User: The target is a DUF2383 domain-containing protein from Bacillota.

Target sequence: MKNSKEILSSVVKTAQMGQVGIRSVLDTSMRPSLRKALESQLREYDSIETEAHTIASQRGWELRELDPGVRMMTDMMTRMKLHGRNTDSKIADMMIQGNTKGMVKGLKNLHQFPSSDSQVQMVSQKLLDCETANIRQMQGFL

Starting binder: ELEELAKRILEKADEDDFPYLLFDLFGDDDEDDYEIIKKAGKKIYEAAKKDSEFKSDVISFLKYNLD

Computed backbone of the complex, before any changes:
């Protein structure tokens, strides 16, 4: 079973993975409404990461962050898959797959840690809600 | 334990299988992406064999996606 610090570190890593995924596709040509949606989602992940670090600071925890190698590999592989001409639909498809992985991690966090630290549960739920809403938003661009 | 599994995957996978294993962990792909995956994955495989720092990055990626 994960402890509160580990759960919060997972929230930070998942938010950071969301940031990497969005930044990797934003260099691609896309309609303005999709770009605006992705930029809004990027700000959501930034807010969740900030909230997680605030909670950690209040508890004297140093959280683990997404490995630089994972960031570099994810960015590179995302850009490789976008090689050539891409459509908004392909971008949305890739985003939904990433959001789904984040949602699964968020659900696992909530199930593994149902009762002990309410602020950690709250930010974990916020991440889950964010991933769920982002999947729905991306469905409109498929 | 995940690190040792990730190391074994990179060490044991051959050039032809590694691209598909790597990109499967990353996300489901259309058949239209197969040639892109094959070319990209082979480049990653060869680079990981030549550069220990890059190999470490690949291992970290595998660990993250196996978790």
């Amino acid at each position: 079973m994960k402890n509160s610090k580990e759960i919060l570190s997972s929230v930070v890593k998942t938010a950071q993975m969301g940031q990497v995924g969005i930044r990797s596709v934003l260099d691609t040509s896309m309609r303005p409404s999709l770009r605006k949606a992705l930029e809004s989602q990027l700000r959501e992940y930034d807010s969740i990461e900030t909230e997680a670090h605030t909670i950690a600071s209040q508890r004297g925890w140093e959280l683990r962050e997404l490995d630089p190698g994972v960031r570099m590999m994810t960015d590179m592989m995302t850009r490789m898959k976008l090689h050539g001409r891409n459509t908004d639909s392909k971008i949305a498809d890739m985003m939904i797959q990433g959001n789904t992985k984040g949602m699964v991690k968020g659900l696992k966090n909530l199930h593994q840690f149902p009762s002990s630290d309410s602020q950690v549960q709250m930010v974990s739920q916020k991440l889950l809600d964010c991933e769920t809403a982002n999947i729905r938003q991306m469905q409109g661009f498929l | 334990e995940l690190e040792e599994l990730a190391k074994r995957i990179l060490e044991k996978a051959d050039e032809d299988d590694f691209p598909y294993l790597l990109f499967d962990l990353f996300g489901d792909d259309d058949e239209d992406d197969y040639e892109i995956i094959k070319k990209a994955g082979k480049k990653i495989y060869e680079a990981a064999k030549k550069d220990s720092e890059f190999k470490s990055d690949v291992i970290s990626f595998l660990k993250y996606n196996l978790d």

All structures and binding outcomes here are computed, and none is measured.

The first trial makes binder edits F23T and F26M in helix 2. Both phenylalanines rest on target M77 and K81; F26 also contacts T74 and T78, and its backbone hydrogen-bonds to K101. Does this damage binding?

Advisor: It does; predicted binding suffers. T23 has no steady contact, and M26 only grazes the target. Broad rings probably cover this methionine-rich surface better than small or flexible side chains.

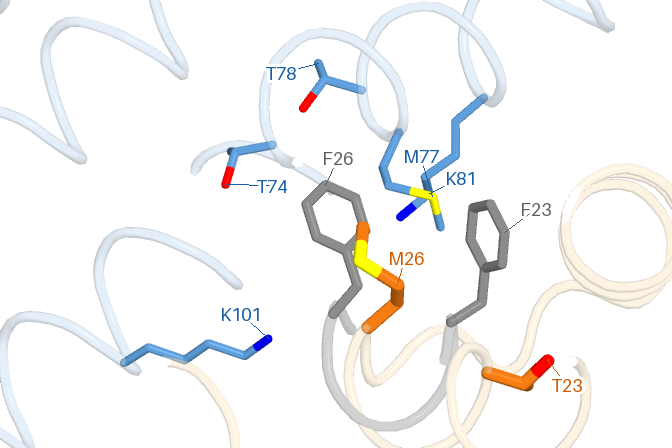
F23T and F26M near target T74, M77, T78 and K81, with old side chains gray, new ones orange and target residues blue. Here and below, any dashes link polar atoms that lie close in one sampled model; only those that persist from model to model count as bonds in the text.

User: Next are loop edits D28E and D67L. D28's backbone hydrogen-bonds to target Q97, and D67 grazes target K105. True or false: this variant binds less tightly than the parent sequence.

Advisor: True, it is predicted to bind less tightly. E28 keeps the bond, while L67 finds no steady partner. Removing an acid near a lysine may cost something, but the contacts explain little.

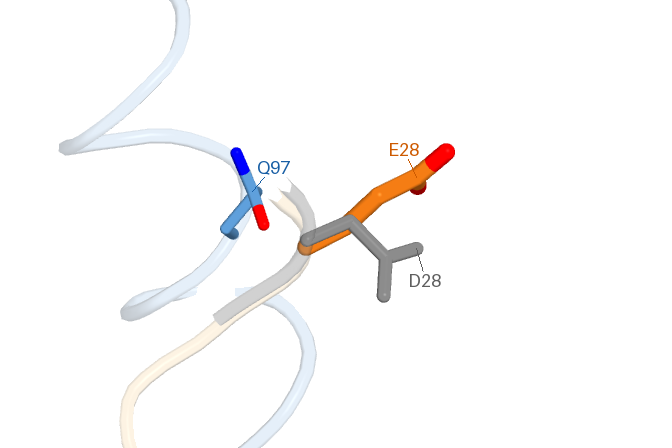
D28E beside target Q97.

User: Up, down, or flat: binding after F26W and D28L, which replace the ring on target T74, M77, T78 and K81 and the acid by Q97?

Advisor: Down, in the prediction. W26 contacts target M17, T74, M77 and K101 but loses T78 and K81. L28 trades Q97 for K81 and M94. The larger ring may fit less well, though either edit could be responsible.

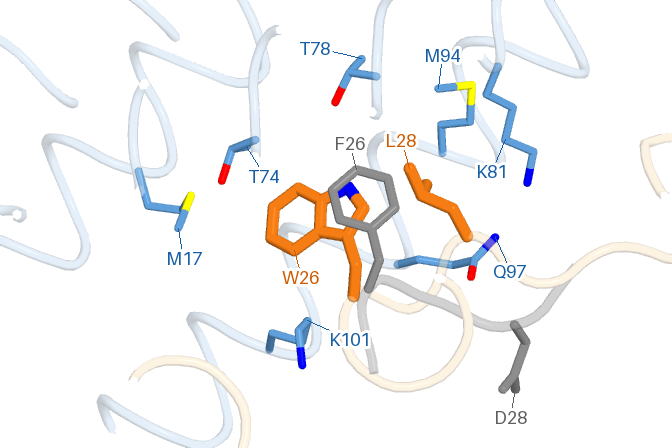
F26W and D28L among target M17, T74, K81, M94 and K101.

User: I37 in helix 3 has no steady target contact, and N65 in helix 4 barely reaches target K101. Is the I37V, N65M variant a stronger binder?

Advisor: Yes, it is predicted to be stronger, and it becomes the parent sequence. M65 lies against target K101, plausibly along the lysine's nonpolar stem, while V37 makes no steady contact. Binder D33 gains packing on target K81 and I36 on R85, although F26 and D28 lose their backbone bonds to K101 and Q97. Neither edit is tested alone.

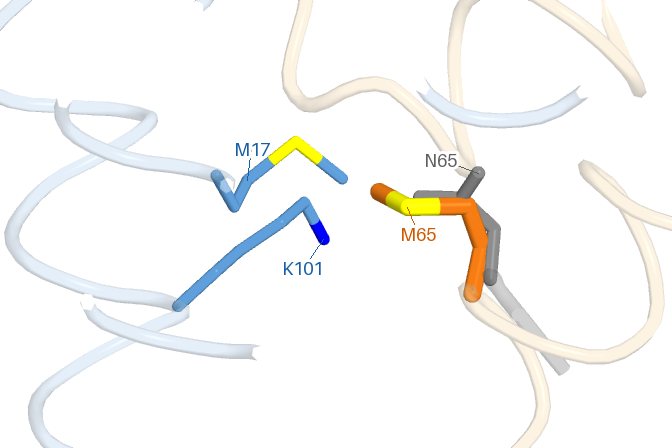
N65M with target M17 and K101.

User: D24 in helix 2 has no steady target contact, and I36 in helix 3 leans on target R85. Answer up, down, or flat: how do D24L and I36T affect binding?

Advisor: Down, sharply, according to the model. T36 moves to target M80, and L24 makes no steady contact. Binder F23 loses target K81, and L25 loses its backbone bond to K101, suggesting that helix 2 sits less well.

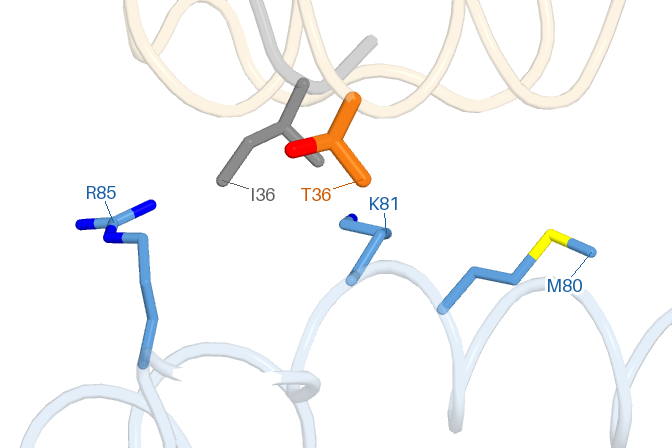
I36T near target M80, K81 and R85.

User: F23 contacts target M77 and K81, while D57 in helix 4 meets target G69 and M72. Do F23Y and D57Y undermine what the parent sequence does well?

Advisor: Yes, predicted binding falls heavily. Y57 keeps the same partners, but Y23 has no steady contact. Binder F26, Y64 and M65 also lose target T78, K105 and K101, respectively, outweighing, it seems, new salt bridges to R85. The added bulk may unsettle both helices.

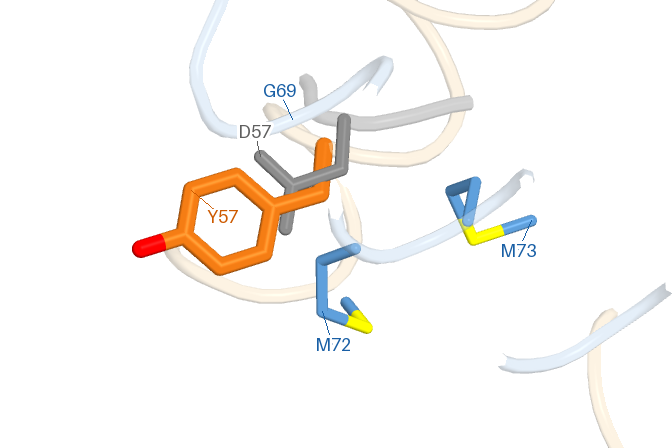
D57Y beside target G69, M72 and M73.

User: Assess whether F26Y and V58A damage binding. F26 covers target T74, M77 and T78, and V58 in helix 4 touches target M73.

Advisor: They do; predicted binding suffers badly. The model cannot place this binder reliably, so its contacts are unknown. Burying a hydroxyl or leaving a gap beside target M73 could each be costly.

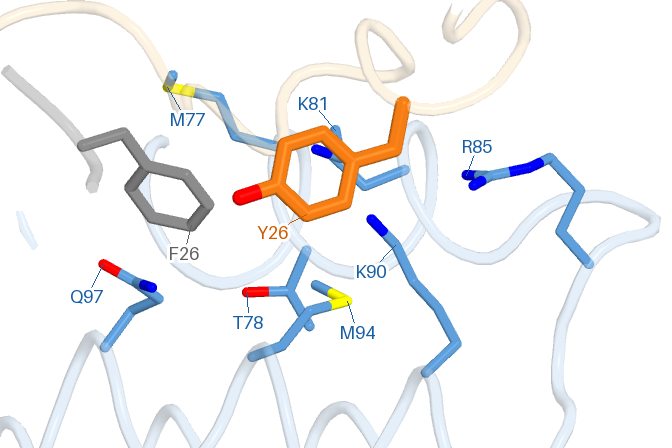
F26Y laid onto the earlier design's pose, near target M77, T78 and K81.

User: In helix 3, D32 grazes target R85, while D33 forms salt bridges with target K81, R85 and K90. True or false: the D32L, D33P variant binds less tightly.

Advisor: True, and the predicted loss is large. L32 reaches target K81, but P33 holds no steady contact, and binder D28 loses its salt bridge to K81. This basic patch probably needs an acidic partner, and proline may also distort the helix.

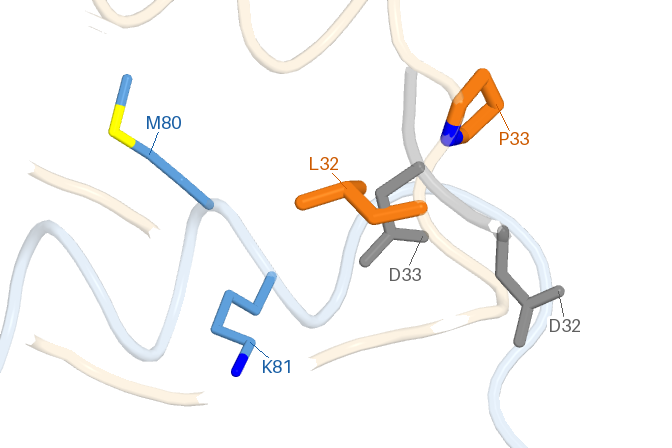
D32L and D33P near target M80 and K81, with the old binder laid onto the new pose.

User: With I36 on target R85 and D67 just reaching target K105, is binding up, down, or flat after I36W and D67T?

Advisor: Down, as modelled. W36 contacts target M80 and K81 and hydrogen-bonds to H83, while T67 hydrogen-bonds to K105. However, binder D28 and D33 both lose their salt bridges to K81, perhaps because the big ring crowds that lysine.

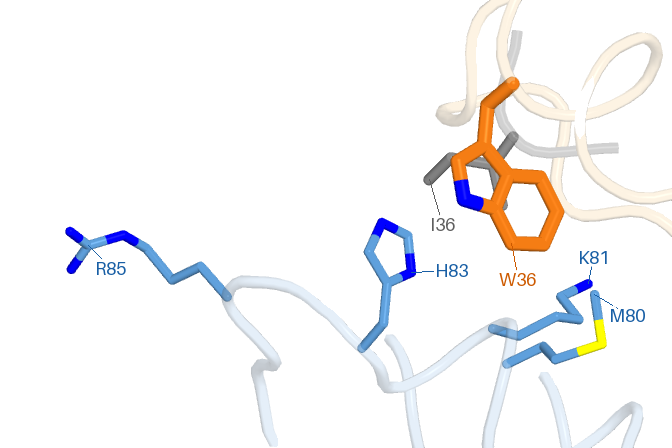
I36W among target M80, K81, H83 and R85.

User: D28 now has packing and a salt bridge with target K81, and D67 still grazes target K105. Do D28E and D67L make this parent sequence a stronger binder?

Advisor: No, predicted binding is weaker again. E28 gives up target K81 for a backbone bond to Q97, L67 barely meets K105, and binder D33 stops packing against K81. Keeping the charge at 28 evidently doesn't guarantee the salt bridge.

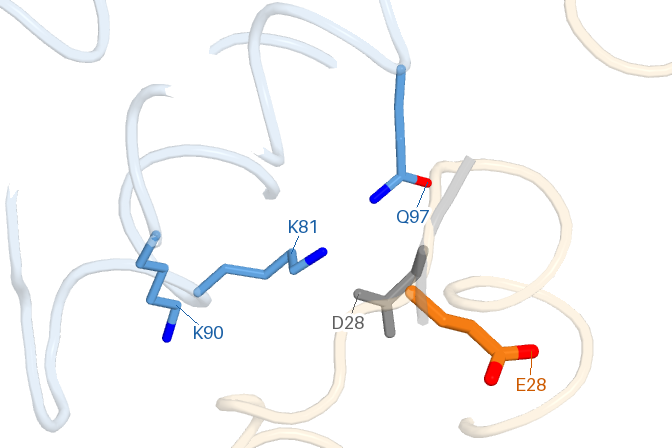
D28E with target K81, K90 and Q97.

User: F23 sits on target M77 and K81, and A40 in helix 3 on target M80. Up, down, or flat for F23Y with A40R?

Advisor: Down, the model predicts. Y23 keeps only target M77, while R40 retains M80 and hydrogen-bonds to its backbone. Target K81 exchanges its salt bridge with binder D28 for ones with D29 and D32. Both F23Y variants lose the ring's contact with K81, hinting that the hydroxyl fits poorly.

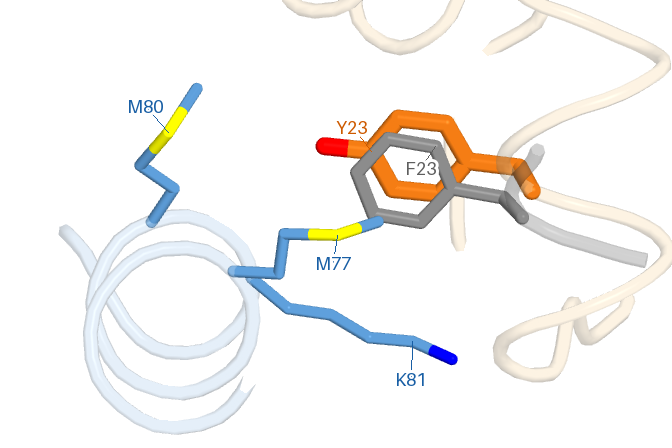
F23Y beside target M77, M80 and K81.

User: F54 in helix 4 spans target M72, M73 and M76, and D67 lies at the edge of target K105. Do F54Y and D67E undermine the parent sequence's binding?

Advisor: Yes, they are expected to weaken it. E67 gains a salt bridge with target K105, but Y54 loses M73, and binder D33 loses its bridge to R85. The methionine cluster probably prefers a wholly nonpolar ring.

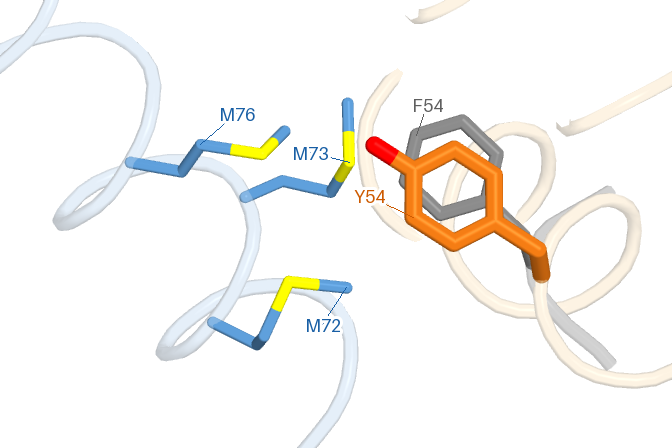
F54Y against target M72, M73 and M76.

User: Assess whether loop edits D16E and D28F damage binding. D16 has no steady target contact, and D28 forms a salt bridge with target K81.

Advisor: They do; computed binding drops. E16 makes no steady contact, while F28 lies on target K81 and M94 without the charge pairing. Binder F26 loses target T78, D33 its bridge to R85, and I36 its contact there, so the ring may displace its neighbours.

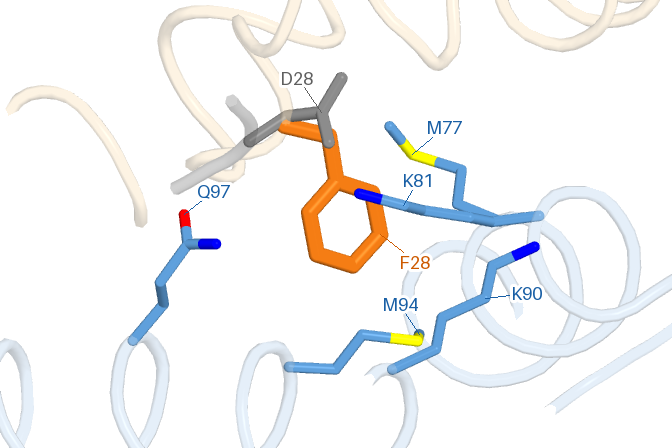
D28F near target M77, K81 and M94.

User: In the loop after helix 2, G27 grazes target Q97 and K101, and D29 lies near target D93. True or false: the G27N, D29N variant binds less tightly.

Advisor: False; it is predicted to bind more tightly and becomes the parent sequence. N27 settles against target M94 and Q97, and N29 hydrogen-bonds to K81. Binder D28 loses its salt bridge but regains its backbone bond to Q97. Filling space at 27 and easing repulsion between acids at 29 may both help.

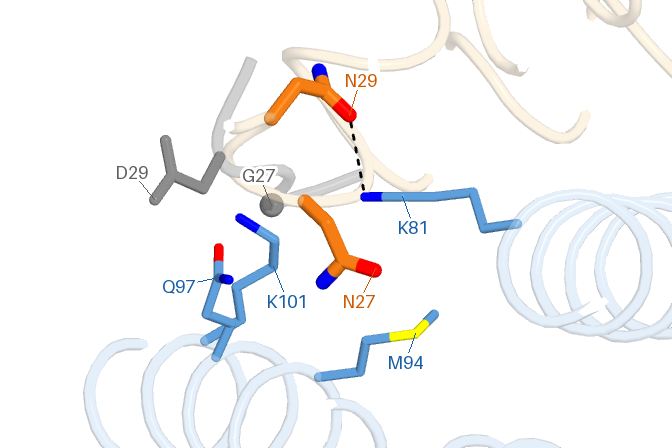
G27N and N29 from D29N among target K81, M94, Q97 and K101.

User: L25 in helix 2 hydrogen-bonds through its backbone to target K101, and I36 rests on target R85. Up, down, or flat after L25Q and I36Y?

Advisor: Down, by a wide predicted margin. Q25 hydrogen-bonds to target K81 and touches Q97, while Y36 contacts M80 and H83. Binder F26 loses target T74, M77 and T78 altogether. The new polar contacts seem a poor exchange for that packing.

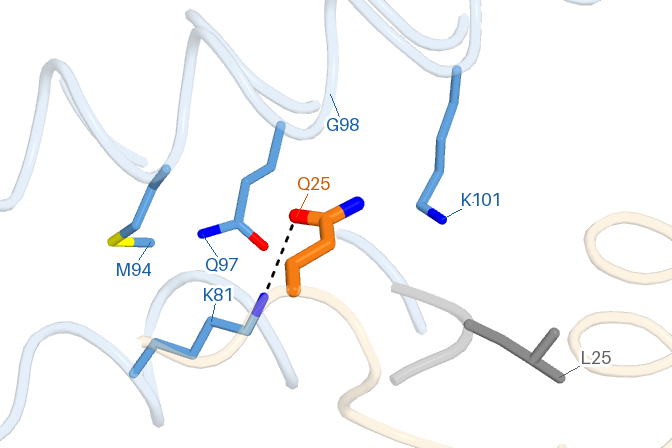
L25Q near target K81, Q97 and K101, with the old binder laid onto the new pose.

User: D28's backbone now bonds to target K81 and Q97, and D33 bridges to target K81, R85 and K90. Is the D28F, D33E variant a stronger binder?

Advisor: No, it is predicted to be much weaker. F28 moves onto target M77, M80 and K81, and E33 bridges only to K81. Binder F23 and N29 lose target K81, and N27 loses M94. The ring probably rearranges the loop.

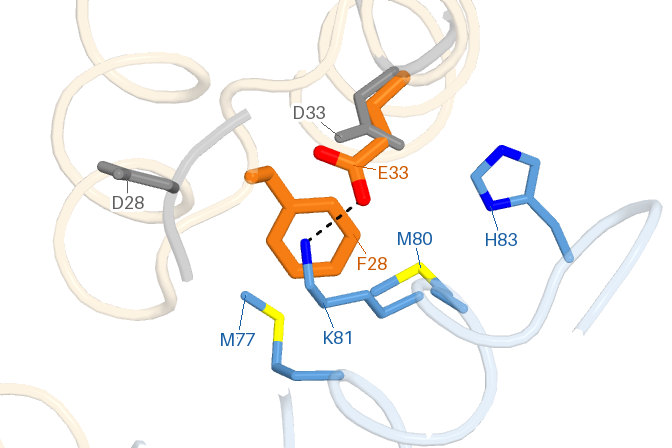
D28F and D33E near target M77, M80 and K81, with the old binder laid onto the new pose.

User: Take D33, with those three salt bridges, and I36, on target R85. Answer up, down, or flat for D33E with I36T.

Advisor: Flat, in the prediction, so the parent sequence stays. E33 bridges to target K81 and K90, T36 hydrogen-bonds to R85, and binder D32 gains a bridge to R85. The basic patch remains well paired. This points to D24L and D28F as the likelier causes of the large losses with I36T and D33E earlier, though the backgrounds differ.

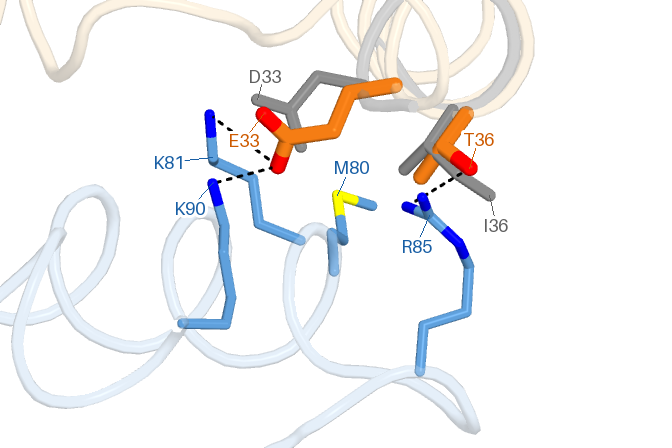
D33E and I36T with target K81, R85 and K90.

User: F61 in helix 4 covers target M73 and M77, and D28 holds target K81 and Q97 through its backbone. Do D28F and F61W undermine binding?

Advisor: Yes, severely, by the model's estimate. W61 adds target V70, but F28 keeps only K81. Binder F23 loses target M77 and K81, and F26 loses T74. The larger side chains may push helix 2 out of place.

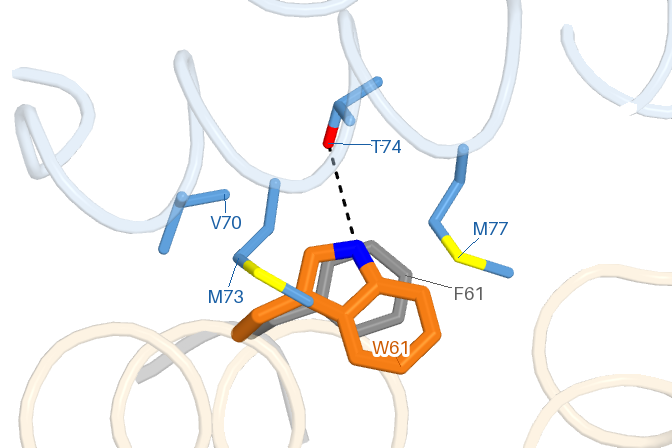
F61W among target V70, M73, T74 and M77.

User: Which design is best overall, and what does this target want?

Advisor: The best carries I37V, N65M, G27N and D29N. It is predicted to bind far better than the start, with a confidently modelled interface.

Final binder: ELEELAKRILEKADEDDFPYLLFDLFNDNDEDDYEIVKKAGKKIYEAAKKDSEFKSDVISFLKYMLD

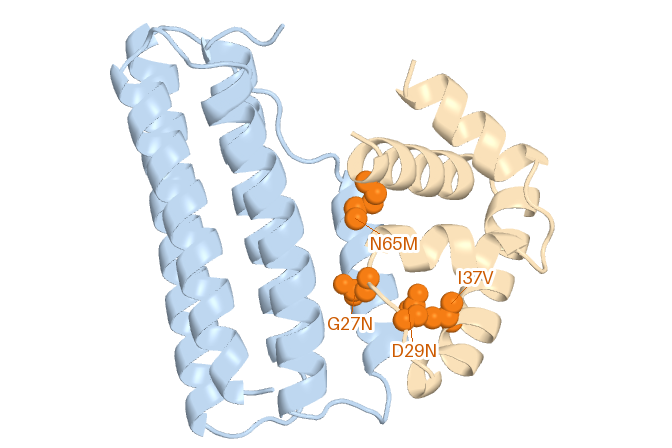
The whole final complex, with the target pale blue, the binder pale orange and side chains that differ from the start as orange spheres.

The predictions favor nonpolar cover for target M72, M73, M76, M77 and M80, supplied by binder L22, F23, F26, A40, I44, F54, V58 and F61. Phenylalanine looks best at 23, 26, 54 and 61, where every replacement accompanies a loss, although always alongside another edit.

Around that core, they favor an acid at binder 33 for target K81, R85 and K90, a modest side chain at 36, and methionine at 65 against target K101. The loop does best with small polar residues: N27 on target M94 and Q97, D28 by K81 and Q97, and a neutral N29 bonding to K81.

They disfavor proline at 33, large rings at 28 or 36, and replacing D24 or L25 as tried here. Above all, avoid gaining contacts at the rim while pulling binder F23 and F26 off target M77 and its neighbours.